A glutamate projects from a loop of the target, a LysM domain-containing protein from Bacteroidota, offering a negative charge to an antibody Fv. The rest of the site includes a short helix and the loop that follows it. All structures and binding outcomes here are computed predictions, and none has been measured.

Target sequence: MKINQFFKTNALAIAAIIFAGTTMSFKLAEKKAAPQDFYYNSSDISPNAFHNVANWNTTMPTDCSTEEPVRPCKVTVPEGSTLSSVLGSKTNSQVLAISQGYRPAP

Starting antibody: VH: QVQLVQSGAEVKKPGASVKVSCKASGYTFTKYYINWMRQAPGQGLEWMGWINAENGGTTYADKFQGRVTFTLDTSISTAYMELSRLRSDDTAVYYCARSRLSKSMGRFDKWGQGTLVTVSS VL: DVVMTQSPLSLPVTLGQPASISCRSSQSLLDSDGLNFLHWYLQKPGQSPQLLIYLANIVFWGVPDRFSGSGSGTDFTLKISRVEAEDVGVYYCMQALQTPFTFGQGTKLEIK

Numbering runs sequentially along each chain, not by an antibody scheme. The glutamate, target E67, starts in a salt bridge with heavy-chain R98, while CDR-L2 lies against target I98 and Q100. Each step is compared with the reference, the best design so far.

## Step 1

Heavy-chain K103V comes with light-chain V59S and W61E. K103 grazes target A97, the V59 backbone hydrogen-bonds to target Q100, and W61 rests against target M60, C64, T66, C73, Q100 and G101.

As a result of these substitutions, predicted affinity falls. No reliable pose emerges. Replacing a broad aromatic surface with a charge is a plausible cause, though it is not tested alone.

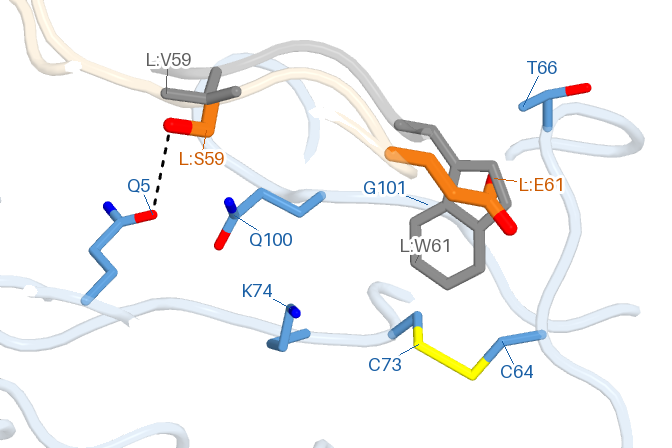
Light-chain W61E and V59S, old side chains gray and new ones orange, with target residues including C64, T66 and Q100 in blue. Throughout, dashed lines are the polar contacts of just the one model drawn; the text counts only contacts that most of the models share.

## Step 2

The heavy chain receives A53P and R100P. A53 has no stable target contact, while R100 in CDR-H3 leans on target P69.

There is reason to expect weaker binding. The complex is too uncertain to explain why, although prolines can restrict a loop's shape.

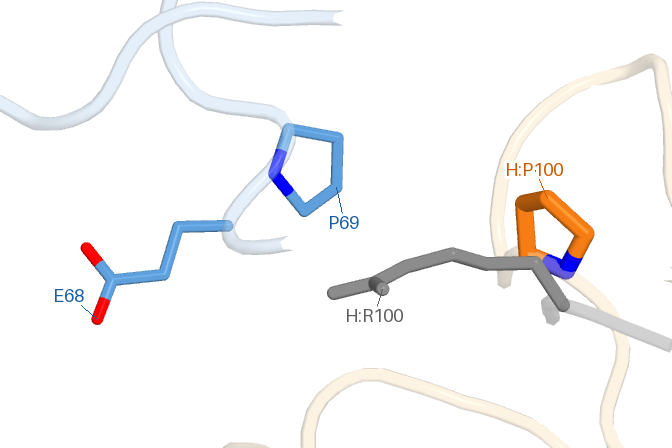
Heavy-chain R100P near target E68 and P69.

## Step 3

Heavy-chain Y32F, A53P and G106Q span that chain's three CDRs. Y32 brushes target E67, and the others make no lasting contact.

My read of the prediction is a probable gain in affinity, and this becomes the reference. The pose shifts and F32 meets target P69. Heavy-chain R98 trades its salt bridge for a hydrogen bond to the target T66 backbone, while heavy-chain S102 and M105 reach target S93 and L96, respectively. The new seating may explain the gain, but no single substitution can claim it.

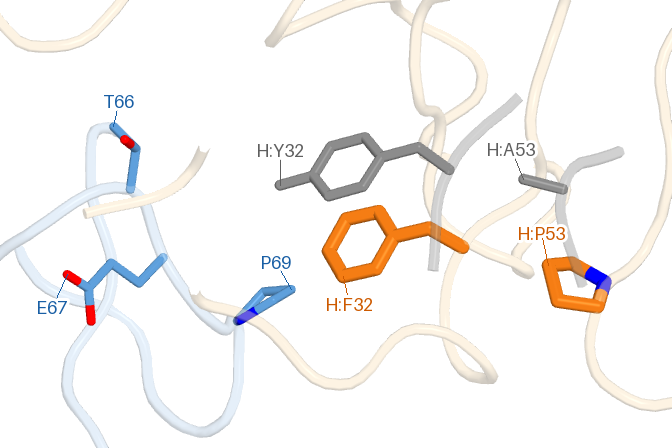
Heavy-chain Y32F and A53P with target T66, E67 and P69.

## Step 4

Heavy-chain R100W and R107Y join light-chain I58F. R100 touches target P69, R107 hydrogen-bonds to target Y102 and the A97 backbone, and I58 sits against target I98 and Q100.

This variant is predicted to bind far worse and has no dependable pose. Bulky rings may crowd the interface, and tyrosine may not reproduce arginine's hydrogen bonds.

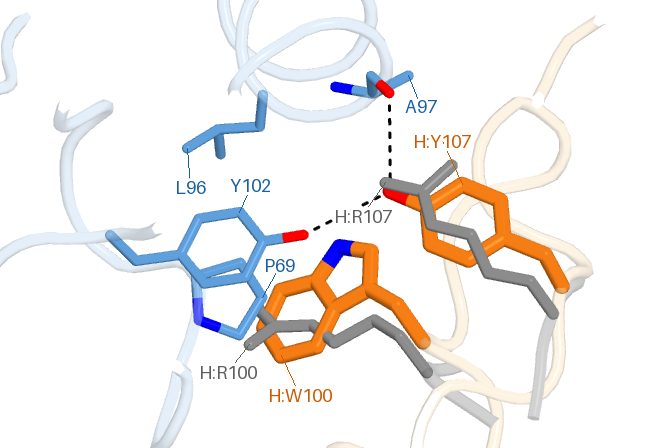
Heavy-chain R107Y and R100W with target P69, L96, A97 and Y102.

## Step 5

Heavy-chain S104F accompanies light-chain L35K and I58P. S104 skims target S93 and A97, L35 skims target I98, and I58 contacts target I98 and Q100.

With these substitutions, much predicted affinity is lost. The pose is unresolved, so crowding at the target helix or a distorted CDR-L2 remains conjecture.

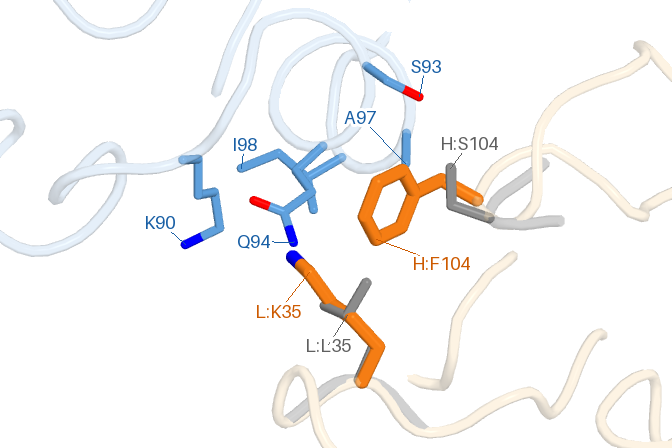
Heavy-chain S104F and light-chain L35K, laid onto the reference pose, with target S93, A97 and I98.

## Step 6

Light-chain D33N removes the charge from a CDR-L1 residue that hydrogen-bonds to target Q94.

Binding is expected to be neither stronger nor weaker, so the reference stays. N33 keeps the bond despite a shifted pose, suggesting that a neutral polar group suffices.

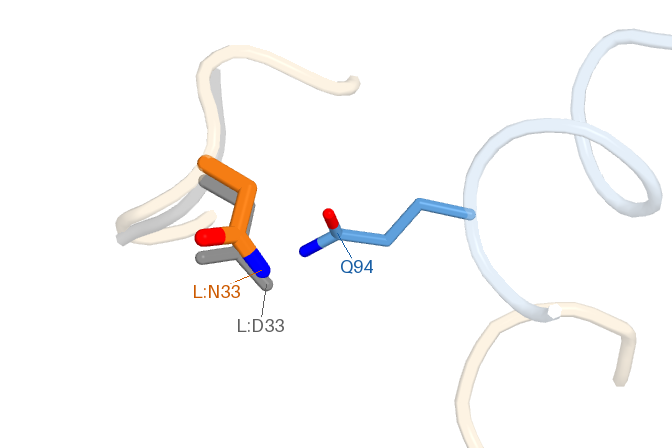
Light-chain D33N beside target Q94.

## Step 7

Heavy-chain F32N replaces the ring lying against target P69 with a small amide.

I read this as a probable gain in computed affinity, and it is carried forward. N32 holds no steady contact, but heavy-chain R98 and R100 both form salt bridges with target E67, and R100 takes over the bond to the target T66 backbone. Some packing on the helix is lost. The smaller residue may let the arginines approach the acidic loop more favorably.

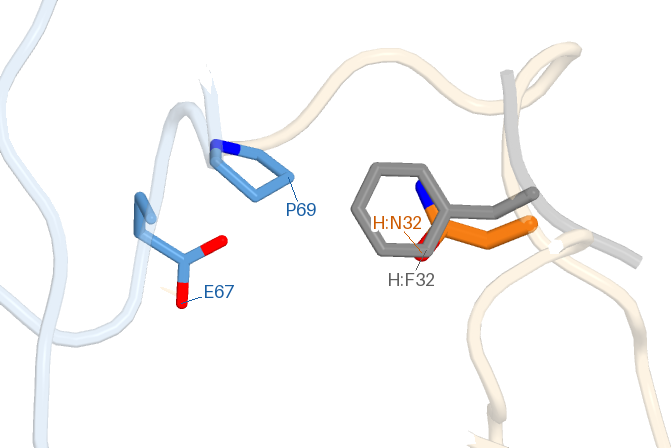
Heavy-chain F32N with target E67 and P69.

## Step 8

Heavy-chain G26H comes with light-chain I58V and F60S. G26 just reaches target E67, I58 touches target I98 and Q100, and F60 lies on target T66.

The variant is modelled to bind about the same and is not kept. In a shifted pose, H26 and S60 lack stable contacts, while V58 preserves isoleucine's, perhaps because both branch at the beta carbon.

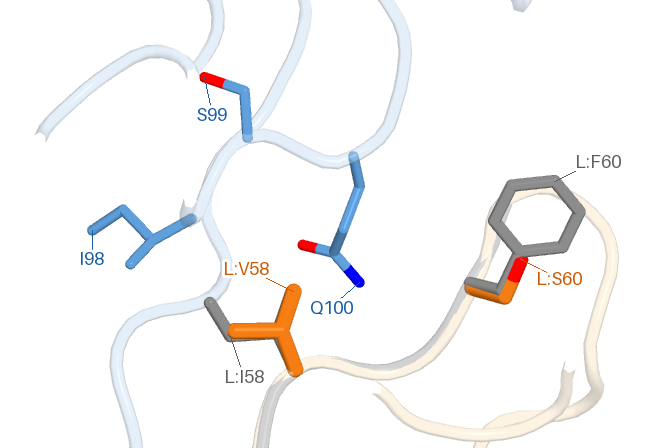
Light-chain I58V and F60S, with the old binder laid onto the new pose, near target I98, S99 and Q100.

## Step 9

The light chain receives Y54G and W61R. Framework Y54 hydrogen-bonds to the target S99 backbone, and W61 covers the patch around target C64 and C73.

As a result, predicted affinity drops sharply, and no pose is trustworthy. Lost aromatic surface is a likely cause, with each substitution's share unknown.

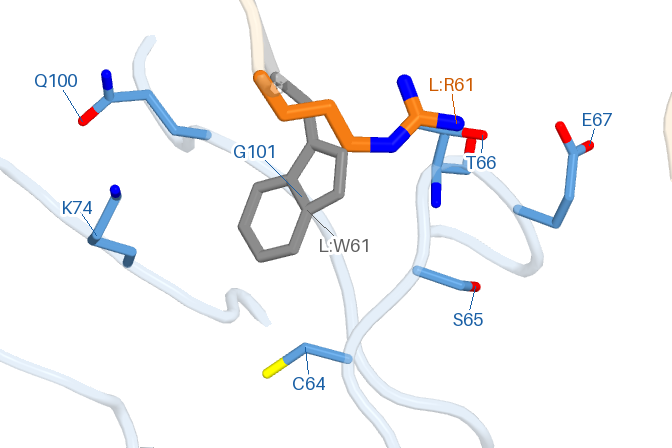
Light-chain W61R, laid onto the reference pose, near target C64, T66, K74 and Q100.

## Step 10

Heavy-chain N55S alters a CDR-H2 residue with no persistent target contact.

There is reason to expect unchanged binding, and the reference stands. Serine makes no steady contact either, consistent with a position outside the interface.

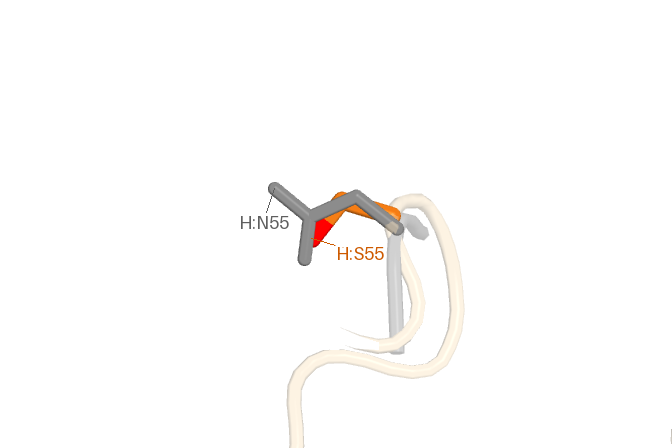
Heavy-chain N55S, with no target residue close enough to draw.

## Step 11

Light-chain L35E, Y54F and I58L come together. L35 lightly touches target K90 and I98, Y54 bonds to the target S99 backbone, and I58 rests on target I98 and Q100.

My read is a probable loss of predicted affinity. E35 gains a salt bridge to target K90, and F54 and L58 both contact target I98 and Q100. However, the S99 bond disappears, as does that between heavy-chain R107 and target Y102. The new charge pair apparently cannot repay the losses.

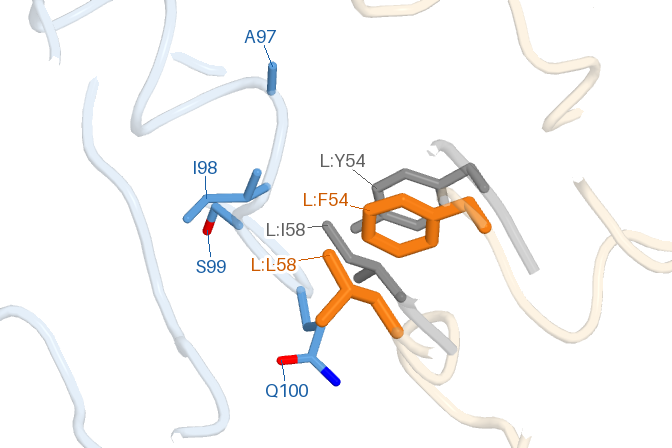
Light-chain Y54F and I58L with target I98, S99 and Q100.

## Step 12

Heavy-chain R107L changes only the CDR-H3 arginine that bonds to target Y102 and the A97 backbone.

This variant binds far worse in the prediction. Leucine finds no stable contact, and nearby packing on target A97 and I98 loosens. The position probably needs arginine's reach and hydrogen-bond donors.

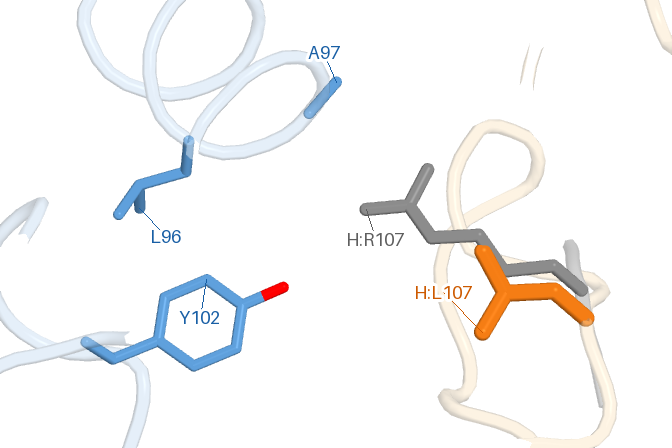
Heavy-chain R107L with target L96, A97 and Y102.

## Step 13

Light-chain I58L, now alone, swaps the residue against target I98 and Q100 for its isomer.

The result is a loss of computed affinity. L58 keeps target I98 but loses Q100, and heavy-chain R107 loses its bond to target A97. Since size is unchanged, the position of the branch seems to matter.

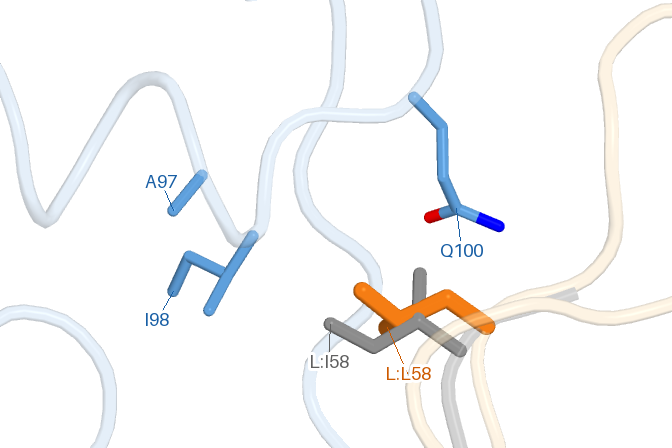
Light-chain I58L with target A97, I98 and Q100.

## Step 14

Heavy-chain M105D pairs with light-chain A56S. M105 nestles against target A97 and Y102, while A56 has no regular partner.

Expect much weaker binding. Neither new residue holds on to the target. A short, charged aspartate probably suits this largely nonpolar patch poorly, though A56S may contribute.

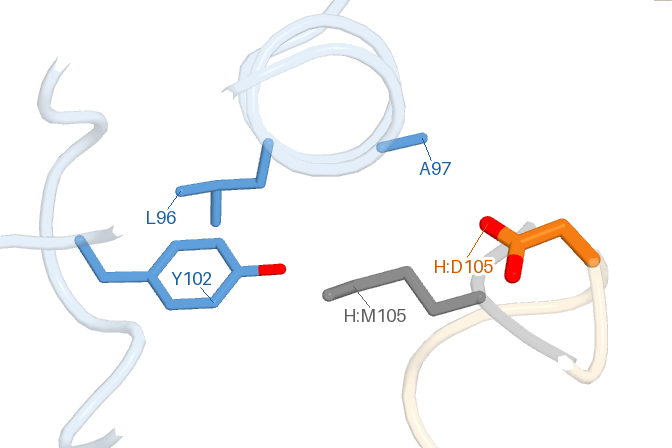
Heavy-chain M105D with target L96, A97 and Y102.

## Step 15

The heavy chain receives Y27H in CDR-H1 and K110R in CDR-H3. Y27 grazes target E67, and K110 has no steady contact.

I read a probable gain in modelled affinity, making this the reference. H27 has no lasting contact, but R110 hydrogen-bonds to target T66 and forms a salt bridge with target E67. Heavy-chain R100 exchanges its own bridge for a bond to that glutamate's backbone. Arginine's broad, donor-rich tip plausibly helps, although K110R is not isolated.

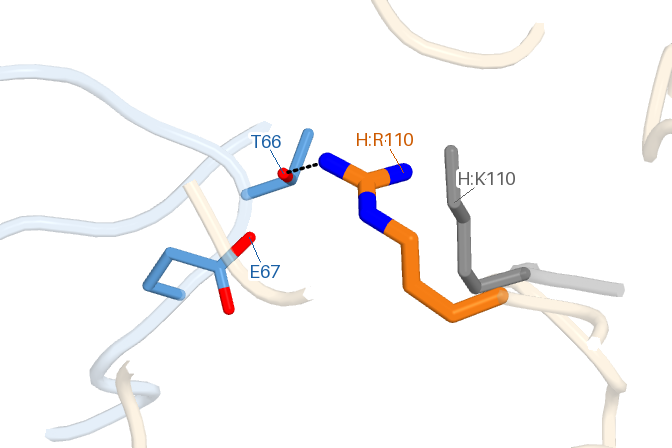
Heavy-chain K110R with target T66 and E67.

## Step 16

Heavy-chain H27Y and N32F restore earlier rings, alongside R100P. H27 and N32 lack stable contacts, while R100 bonds to the backbone of target T66 and E67 and touches P69.

The variant is predicted to bind better and becomes the reference. Y27 and F32 press against target E68, F32 and P100 meet target P69, and heavy-chain T28 hydrogen-bonds to target E68. This fit appears to outweigh losing the salt bridges to target E67. Both F32 and P100 featured in less favored designs earlier, so their value probably depends on their neighbors.

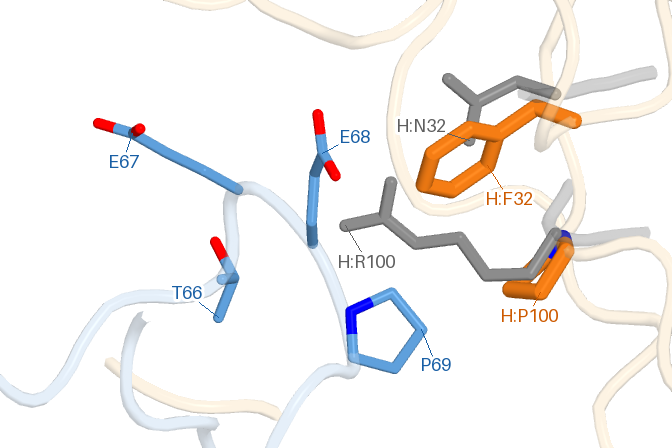
Heavy-chain R100P and N32F with target T66, E67, E68 and P69.

## Step 17

Light-chain V59E adds a charge where the CDR-L2 backbone hydrogen-bonds to target Q100.

As a result, predicted affinity is neither gained nor lost, and the reference stays. The bond persists, presumably because it does not involve the side chain.

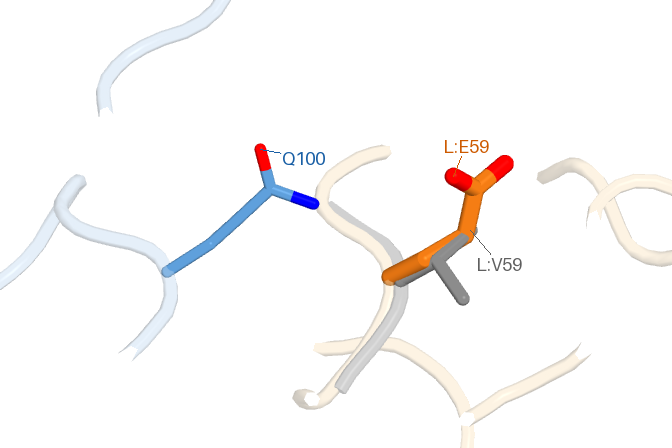
Light-chain V59E beside target Q100.

## What the target favors

The best design comes from step 16 and is predicted to bind far better than the start, with a confidently modelled interface. It carries heavy-chain Y32F, A53P, R100P, G106Q and K110R.

Final antibody: VH: QVQLVQSGAEVKKPGASVKVSCKASGYTFTKFYINWMRQAPGQGLEWMGWINPENGGTTYADKFQGRVTFTLDTSISTAYMELSRLRSDDTAVYYCARSPLSKSMQRFDRWGQGTLVTVSS VL: DVVMTQSPLSLPVTLGQPASISCRSSQSLLDSDGLNFLHWYLQKPGQSPQLLIYLANIVFWGVPDRFSGSGSGTDFTLKISRVEAEDVGVYYCMQALQTPFTFGQGTKLEIK

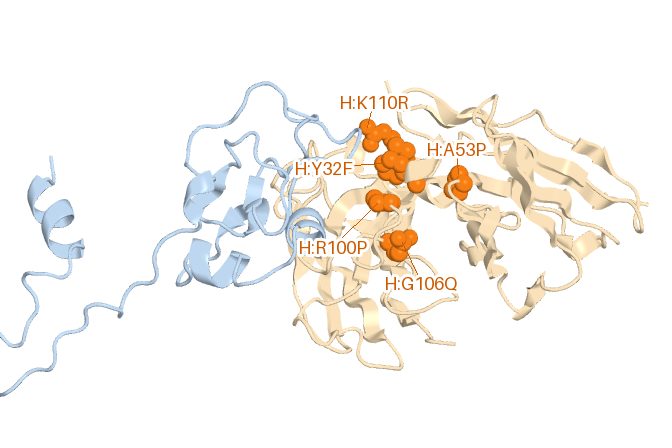
The final complex, target pale blue and antibody pale orange, with side chains that differ from the start as orange spheres.

Around the target helix, the predictions favor arginine at heavy-chain 107 and a beta-branched hydrophobic residue at light-chain 58, and single substitutions support both. Combined substitutions suggest keeping nonpolar heavy-chain M105, the hydroxyl of light-chain Y54 and the broad ring of light-chain W61.

Along target T66 to P69, they favor heavy-chain aromatics at 27 and 32 together with proline at 100, supported by hydrogen bonds from heavy-chain T28, R98 and R110. These positions are best judged as a group, since extra salt bridges do not always mean better predicted binding.

Light-chain 33 and 59 and heavy-chain 55 tolerate the single substitutions tried. The predictions argue against leucine at heavy-chain 107 or light-chain 58 and, less directly, against charge at heavy-chain 105 or light-chain 61.